# Redesigning a nanobody against a ribonuclease P protein

The target is the ribonuclease P protein component from Candidatus Collierbacteria.

Target sequence: MLSKANRLSLKTDRFRIESEGGTLSSSFFTFLIAPRADISSPIRLTVLVSKKFLVKSSDRHQLKRRLTEILRLNLSKLPGGIDVILIPKRSLLGATTDQILADLIKILNTH

Starting nanobody (numbered sequentially, like the target): QVQLVESGGGLVQPGGSLRLSCAASGFTFDNYVIAWFRQAPGKEREGVSWLYVYYDLTTYVDSVKDRFTISRHNANNTVYLQMNMLKPEDTAIYYCAATPNRSGSKTEESFAYWGQGTQVTVSS

Folding the sequences together gives this model.
Amino acid sequence: MLSKANRLSLKTDRFRIESEGGTLSSSFFTFLIAPRADISSPIRLTVLVSKKFLVKSSDRHQLKRRLTEILRLNLSKLPGGIDVILIPKRSLLGATTDQILADLIKILNTH
Amino acid sequence: QVQLVESGGGLVQPGGSLRLSCAASGFTFDNYVIAWFRQAPGKEREGVSWLYVYYDLTTYVDSVKDRFTISRHNANNTVYLQMNMLKPEDTAIYYCAATPNRSGSKTEESFAYWGQGTQVTVSS
């Protein structure tokens, strides 16, 4: 589980991020990104897996759990001061953990 | 080698406008967060406006929202702060600063590059 400090709520924050933020796309994800009000704050993240993407609720929970664990273990490699919603693409299915992590670091941290 | 140079400060009446410029040399802004900070007499330096260049996103401290706009022009390493409806409490030295987007913290201490500052005075 992500700690409370890094946890983004779709219920309370999705509308703001969609209306005020921007979109990035990688091989494995669409990212909805907005600045945090206090930019000195750490990154907040959540994974959005739609019914269109995976029909079975158990499959959506399993994928969200896997991706959240990858994020939790690698928080120190991610930029601060932003809110991010991660939306998996079909190409992510079958990707290894190392491929997913490399994709995340590249698109969020590329310099 | 790496420099940030502010310009555009000056004396203006309440309700007036100024545009500050921050020109960079020795690096490109593309993977940076560019910020304006200000320090009023007797106060700590505070962040005012931030441009996440990589994401093309902006944010502001509440006291300047709807009055200040941070932007950059596509073809150059220059960032602007358009300051409208200026108030006496906006009087400060304004600093341009930059930190890499990848920085885990965007606190003042994480900003690697700083300009020398430009004075803005709002006085009747």

All structures here are models, and effects on binding are predicted from their interfaces, not measured.

## Mutant 1: N101S, G104F

N101S with G104F is predicted to impair binding severely. In the parent's CDR3, Asn101 hydrogen-bonds to the backbone of target Leu108, and Gly104 grazes the target's Leu78–Gly80 loop. The mutant has no reliable pose, so its contacts are unknown. Serine may be too short for the bond, or phenylalanine may crowd the loop. The starting design remains the parent.

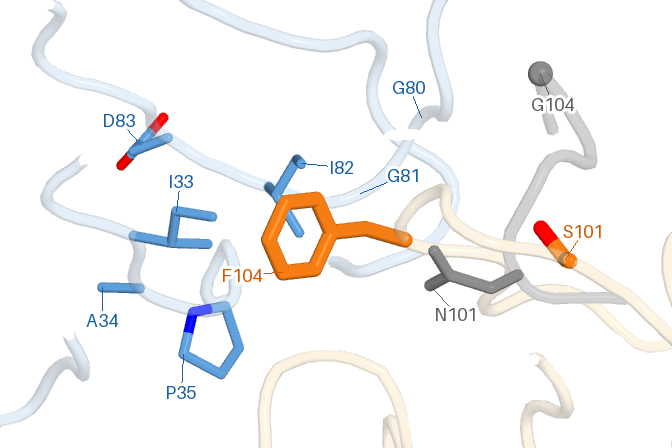
G104F and N101S overlaid on the parent's pose near target Gly80 and Ile82, with old side chains gray, new ones orange and target residues blue. Dashes in these pictures mark polar contacts in a single prediction; some don't hold up in repeat predictions, and the text doesn't count them.

## Mutant 2: T58A, G104R

Combining T58A and G104R is predicted to improve binding. In CDR2, Ala58 only brushes target Pro35, as threonine did. Arg104 trades glycine's faint loop contacts for packing against Ser76 in a target helix, while binder Leu57 loses its contact with target Ala34. Arginine's long reach plausibly explains the gain, though neither replacement is tested alone. This becomes the parent.

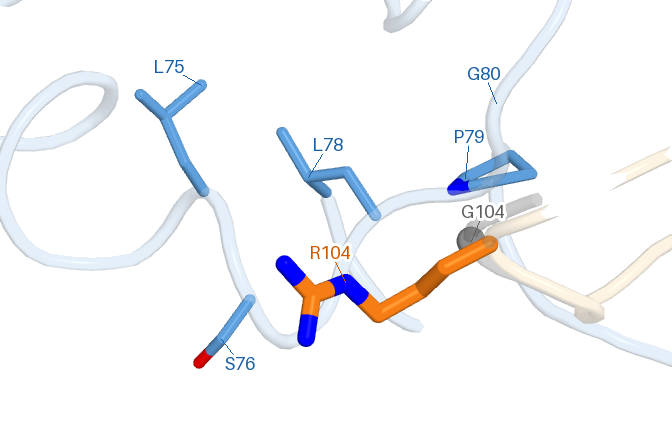
G104R beside target Leu75, Ser76 and Pro79.

## Mutant 3: L57M, R102I

Predicted binding is greatly impaired by L57M plus R102I. The parent's Leu57, in CDR2, lies against target Gly21, Ile33 and Pro35, whereas Arg102, in CDR3, only skims target Pro79, Asn109 and His111. No dependable complex emerges. Methionine may fit less snugly than branched leucine, or isoleucine may reshape CDR3.

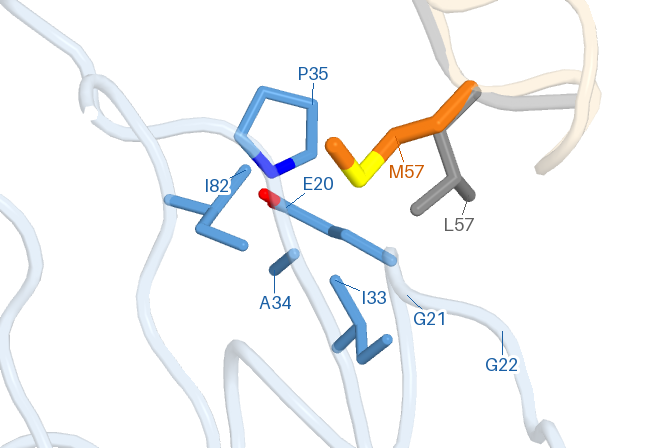
L57M placed on the parent's pose near target Gly21, Ile33 and Pro35.

## Mutant 4: A58Y, R104N

A58Y and R104N together are predicted to impair binding sharply, leaving the docking uncertain. Asparagine is probably too short to reach target Ser76 as Arg104 does. Tyrosine also adds considerable bulk where Ala58 just meets target Pro35, so either could be responsible.

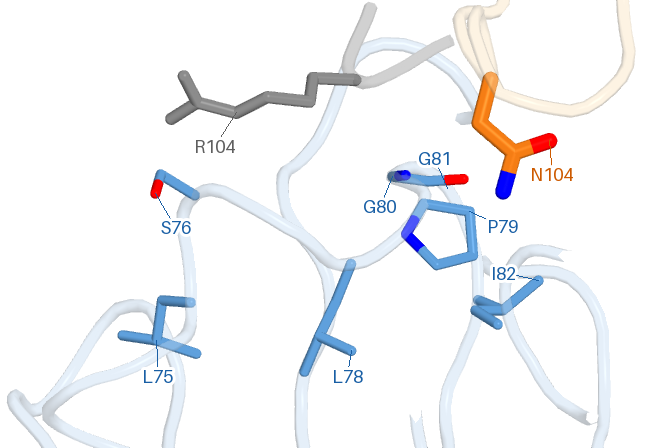
R104N superimposed on the parent's pose near target Ser76 and Pro79.

## Mutant 5: Y54D, R104L

With Y54D and R104L, binding is predicted to be heavily impaired. The parent's Tyr54, in CDR2, donates a hydrogen bond to the backbone of target Ile107 and rests on that residue and target Thr110. Charged aspartate cannot donate this bond, and leucine lacks Arg104's reach toward target Ser76. Either may explain why the mutant cannot be placed reliably.

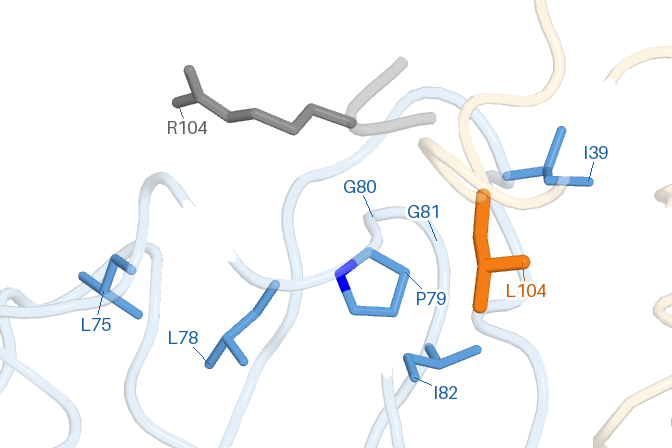
R104L set on the parent's pose near target Leu78, Pro79 and Gly80.

## Mutant 6: Y55R, L57D

The pair Y55R and L57D is predicted to impair binding drastically. In CDR2, Tyr55 covers target Leu24, Ile33 and Ile82 and hydrogen-bonds to the backbone of target Leu108, with Leu57 packed alongside. The mutant finds no convincing pose. Burying charges against these nonpolar strand residues would probably cost hydration with little in return.

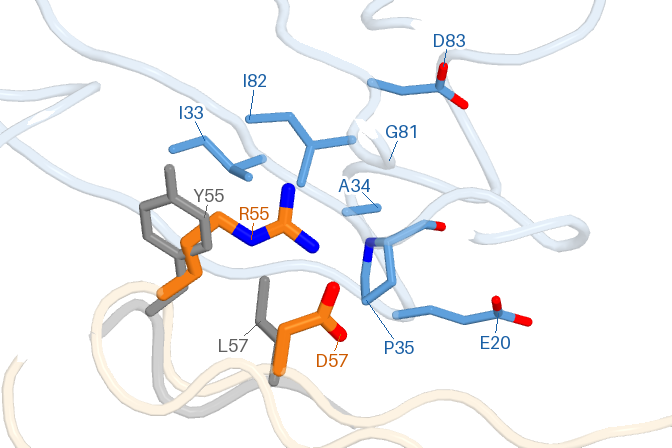
Y55R and L57D overlaid on the parent's pose near target Ile33, Pro35 and Ile82.

## Mutant 7: N31D, K106R

N31D with K106R is predicted to impair binding badly. Asn31, in the parent's CDR1, packs on target His111 and hydrogen-bonds to its backbone. Lys106, in CDR3, lies along target Ile39 and bonds to the backbone of target Gly80. With no trustworthy pose, the cause is open: aspartate loses the amide donor, while arginine's broad tip may not fit where lysine's does.

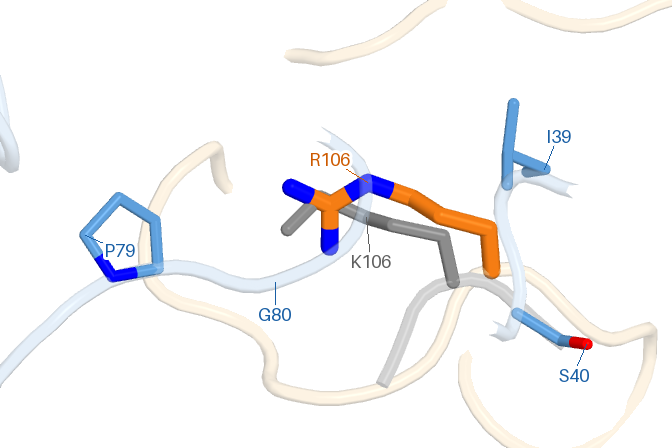
K106R near target Ile39 and Gly80.

## Mutant 8: S103R, R104I

For S103R plus R104I, the prediction is strongly impaired binding. Ser103, in CDR3, forms a backbone-to-backbone hydrogen bond with target Gly80. Arginine could keep that bond in principle, but its bulk may displace the loop, and branched Ile104 may miss target Ser76. The modelled placement is too uncertain to tell.

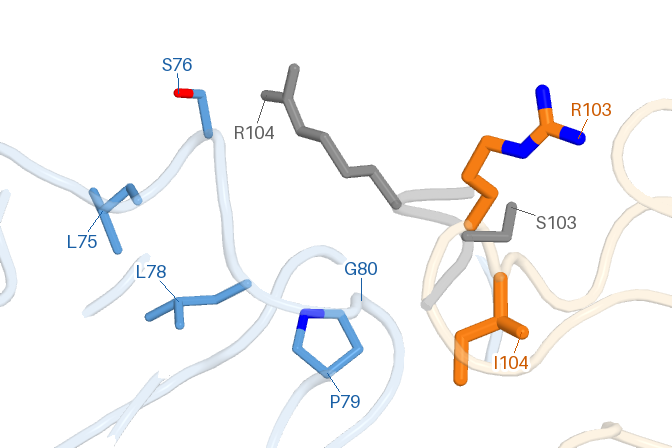
R104I and S103R placed on the parent's pose near target Ser76 and Gly80.

## Mutant 9: Y52K, A58H

Introducing Y52K and A58H is predicted to impair binding severely, and no clear pose results. The parent's Tyr52, in CDR2, packs against target Pro35, Ile39 and Ile82 and hydrogen-bonds to the backbone of target Gly81. Lysine offers a charge in place of that broad ring, which seems a poor match. Histidine's bulk at the lightly contacting position 58 may contribute.

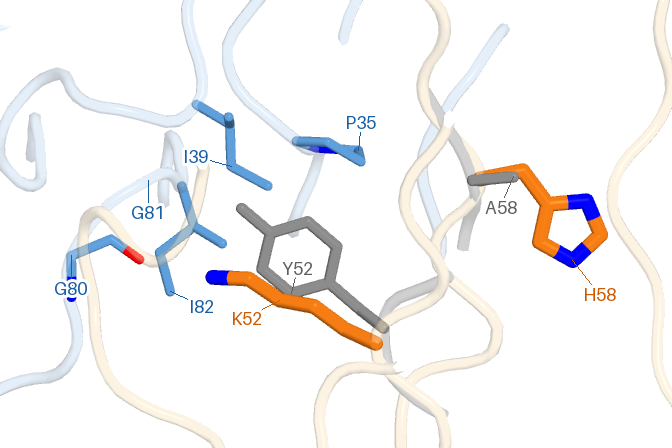
Y52K and A58H superimposed on the parent's pose near target Pro35, Ile39 and Ile82.

## Mutant 10: Y55R, A58D

Y55R, now paired with A58D, is predicted to impair binding greatly. Again no credible complex forms. Two such results with Arg55 suggest that target Leu24, Ile33 and Ile82 prefer tyrosine's ring to a charge. Both mutants also add an aspartate, here near target Pro35, so arginine's effect is not isolated.

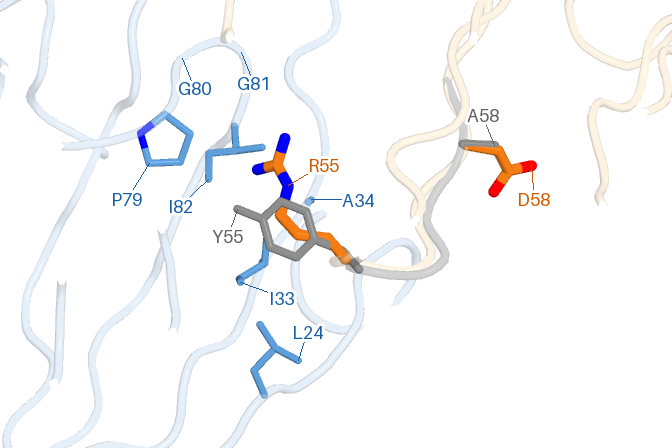
Y55R and A58D set on the parent's pose near target Leu24, Ile33 and Ile82.

## Mutant 11: Y54F, R104N

Binding is predicted to be much impaired by Y54F with R104N. Phenylalanine keeps the ring but lacks the hydroxyl that can bond to the backbone of target Ile107. Asn104, which may miss target Ser76, also appears in mutant 4, and neither mutant docks reliably. The loss therefore cannot be pinned on the hydroxyl.

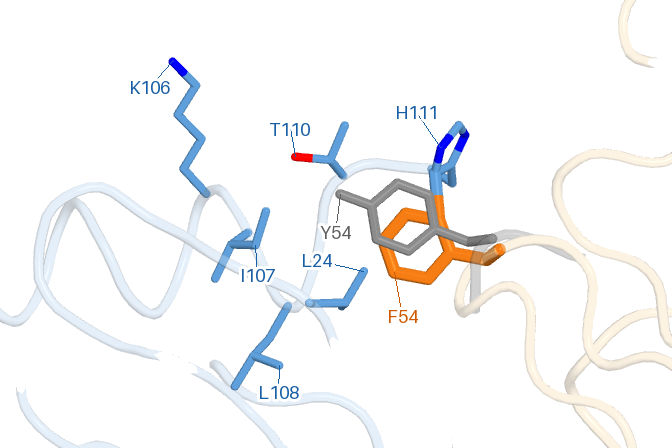
Y54F beside target Ile107 and Thr110.

## Mutant 12: Y55F, N101A

Y55F and N101A are predicted to impair binding sharply, with no well-defined pose. In this parent, Asn101 only grazes target Pro79, Leu108 and Thr110. That makes Tyr55's hydrogen bond to the backbone of target Leu108 the more obvious casualty, although Asn101 could also help shape CDR3.

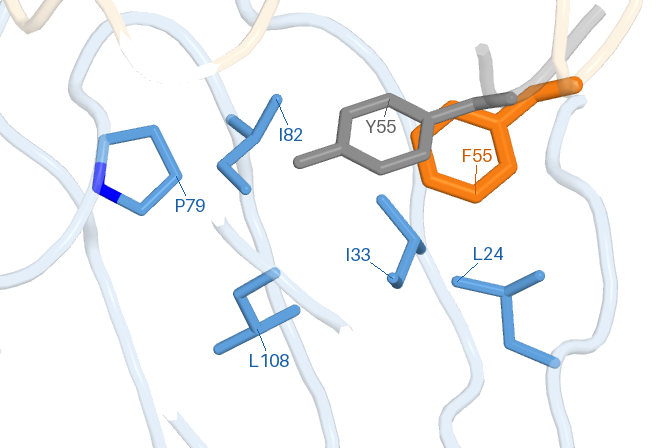
Y55F among target Leu24, Ile33, Ile82 and Leu108.

## Mutant 13: N31R, A58M

A large impairment of binding is predicted for N31R with A58M. Arg31 still packs on target His111 but loses asparagine's hydrogen bond to its backbone. Met58 touches target Pro35 as lightly as alanine does, and binder Tyr52 loses its packing on target Ile39. These losses may contribute, but hardly explain so large a drop.

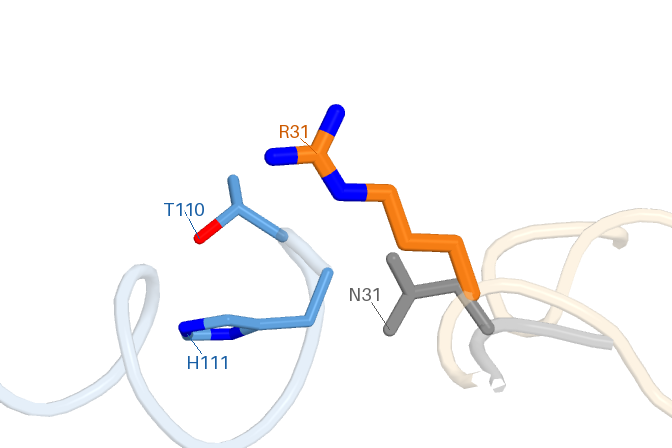
N31R beside target Thr110 and His111.

## Mutant 14: Y52G, R104K

Y52G combined with R104K is predicted to impair binding drastically, and the docking is unresolved. Glycine removes the whole side chain that spans target Pro35, Ile39 and Ile82. That seems likelier to matter than the milder change to Lys104 near target Ser76, and fits the result with Lys52.

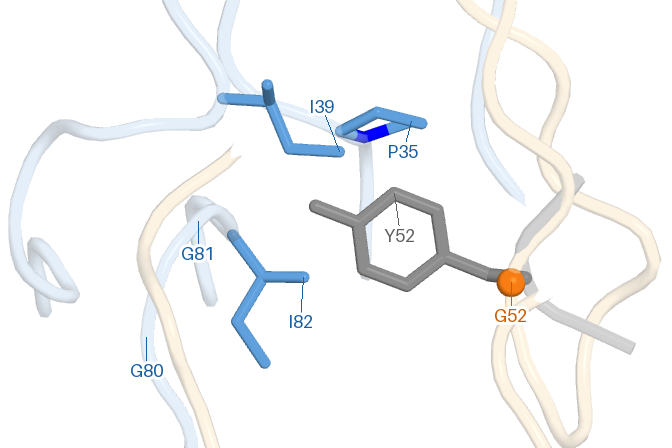
Y52G overlaid on the parent's pose near target Pro35, Ile39 and Ile82.

## Mutant 15: Y55W, L57Y

With Y55W and L57Y, predicted binding is severely impaired. The parent's Tyr55 and Leu57 both pack on target Ile33, so enlarging both may overcrowd that surface. Tryptophan may also miss tyrosine's bond to the backbone of target Leu108. No reliable pose is available to check either idea.

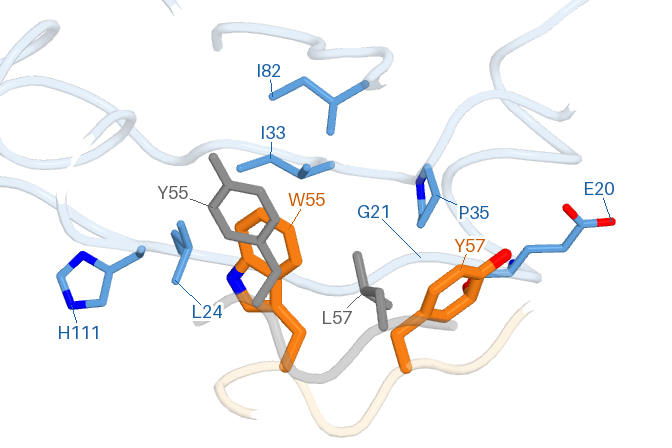
Y55W and L57Y near target Leu24, Ile33 and Pro35.

## Mutant 16: Y54W, S105Y

Y54W together with S105Y is predicted to improve binding. Trp54 keeps the hydrogen bond to the backbone of target Ile107, presumably through its indole NH, but loses tyrosine's packing there and on target Thr110. In CDR3, Ser105 has no lasting target contact, whereas Tyr105 packs against target Pro42. Binder Thr107 loses its contact with target Ser40.

Aromatic rings pack well on proline, so Tyr105 may drive the gain, though the replacements are not separated. Both carry forward into the new parent.

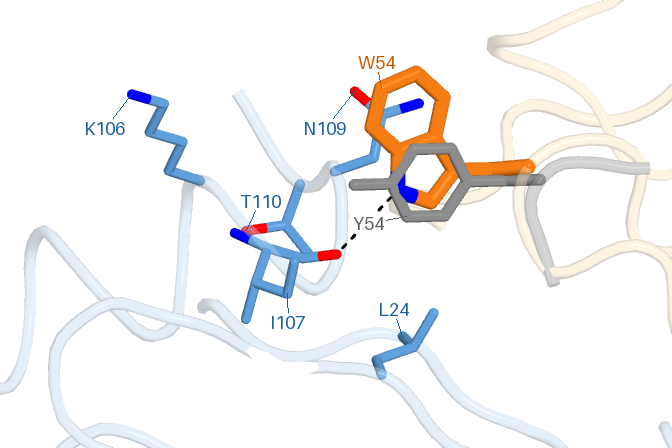
Y54W near target Leu24, Ile107 and Thr110.

## Mutant 17: L57G, Y105L

L57G plus Y105L is predicted to impair binding heavily, leaving no dependable pose. Glycine strips away Leu57's cover of target Gly21, Ile33 and Pro35, while leucine removes the ring resting on target Pro42. Either loss could matter, and the parent is kept.

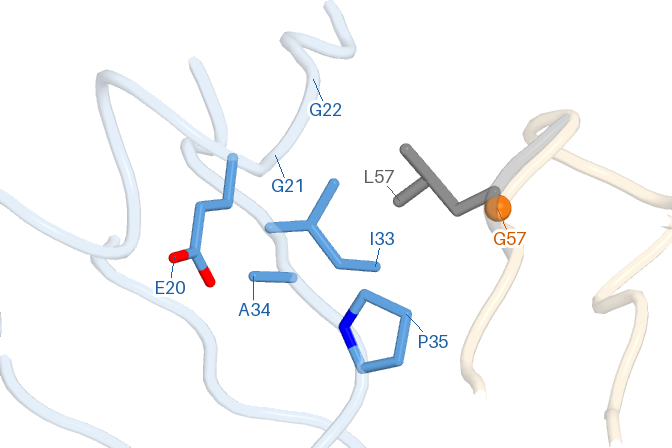
L57G placed on the parent's pose near target Gly21, Ile33 and Pro35.

## The resulting design and what the target wants

Mutant 16 is the best design, carrying Y54W, T58A, G104R and S105Y. It has a confidently modelled interface and is predicted to bind far better than the starting nanobody.

Final sequence: QVQLVESGGGLVQPGGSLRLSCAASGFTFDNYVIAWFRQAPGKEREGVSWLYVWYDLATYVDSVKDRFTISRHNANNTVYLQMNMLKPEDTAIYYCAATPNRSRYKTEESFAYWGQGTQVTVSS

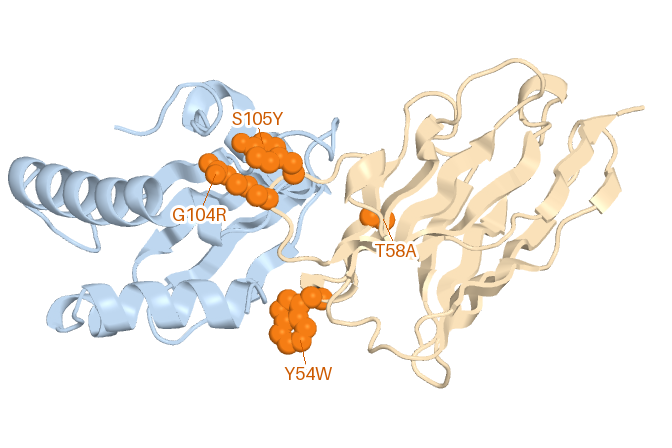
The final complex, with the target pale blue, the binder pale orange and side chains that differ from the start as orange spheres.

The predictions favor a CDR2 that covers the target's nonpolar surface while bonding to its backbone. Binder Tyr52 and Tyr55 do both, packing around target Ile82 and bonding to target Gly80, Gly81 and Leu108. Binder Leu57 covers target Ile33 and Pro35, supported by Thr59 on target Pro35 and Trp50 on target Ile39. Binder position 54 appears to suit an aromatic hydrogen-bond donor for target Ile107, and position 58 a small side chain.

In CDR3, the models favor keeping Asn101, Ser103 and Lys106 for bonds to the backbone of target Leu108 and Gly80. They also favor a long arginine at 104 reaching target Ser76 and a tyrosine at 105 on target Pro42.

Since every mutant carries two replacements, single-position preferences remain inferences. The predictions argue against charges at binder positions 52, 55 and 57, glycine at 52 or 57, enlarging 55 and 57 together, and removing the groups that bond to the target's backbone.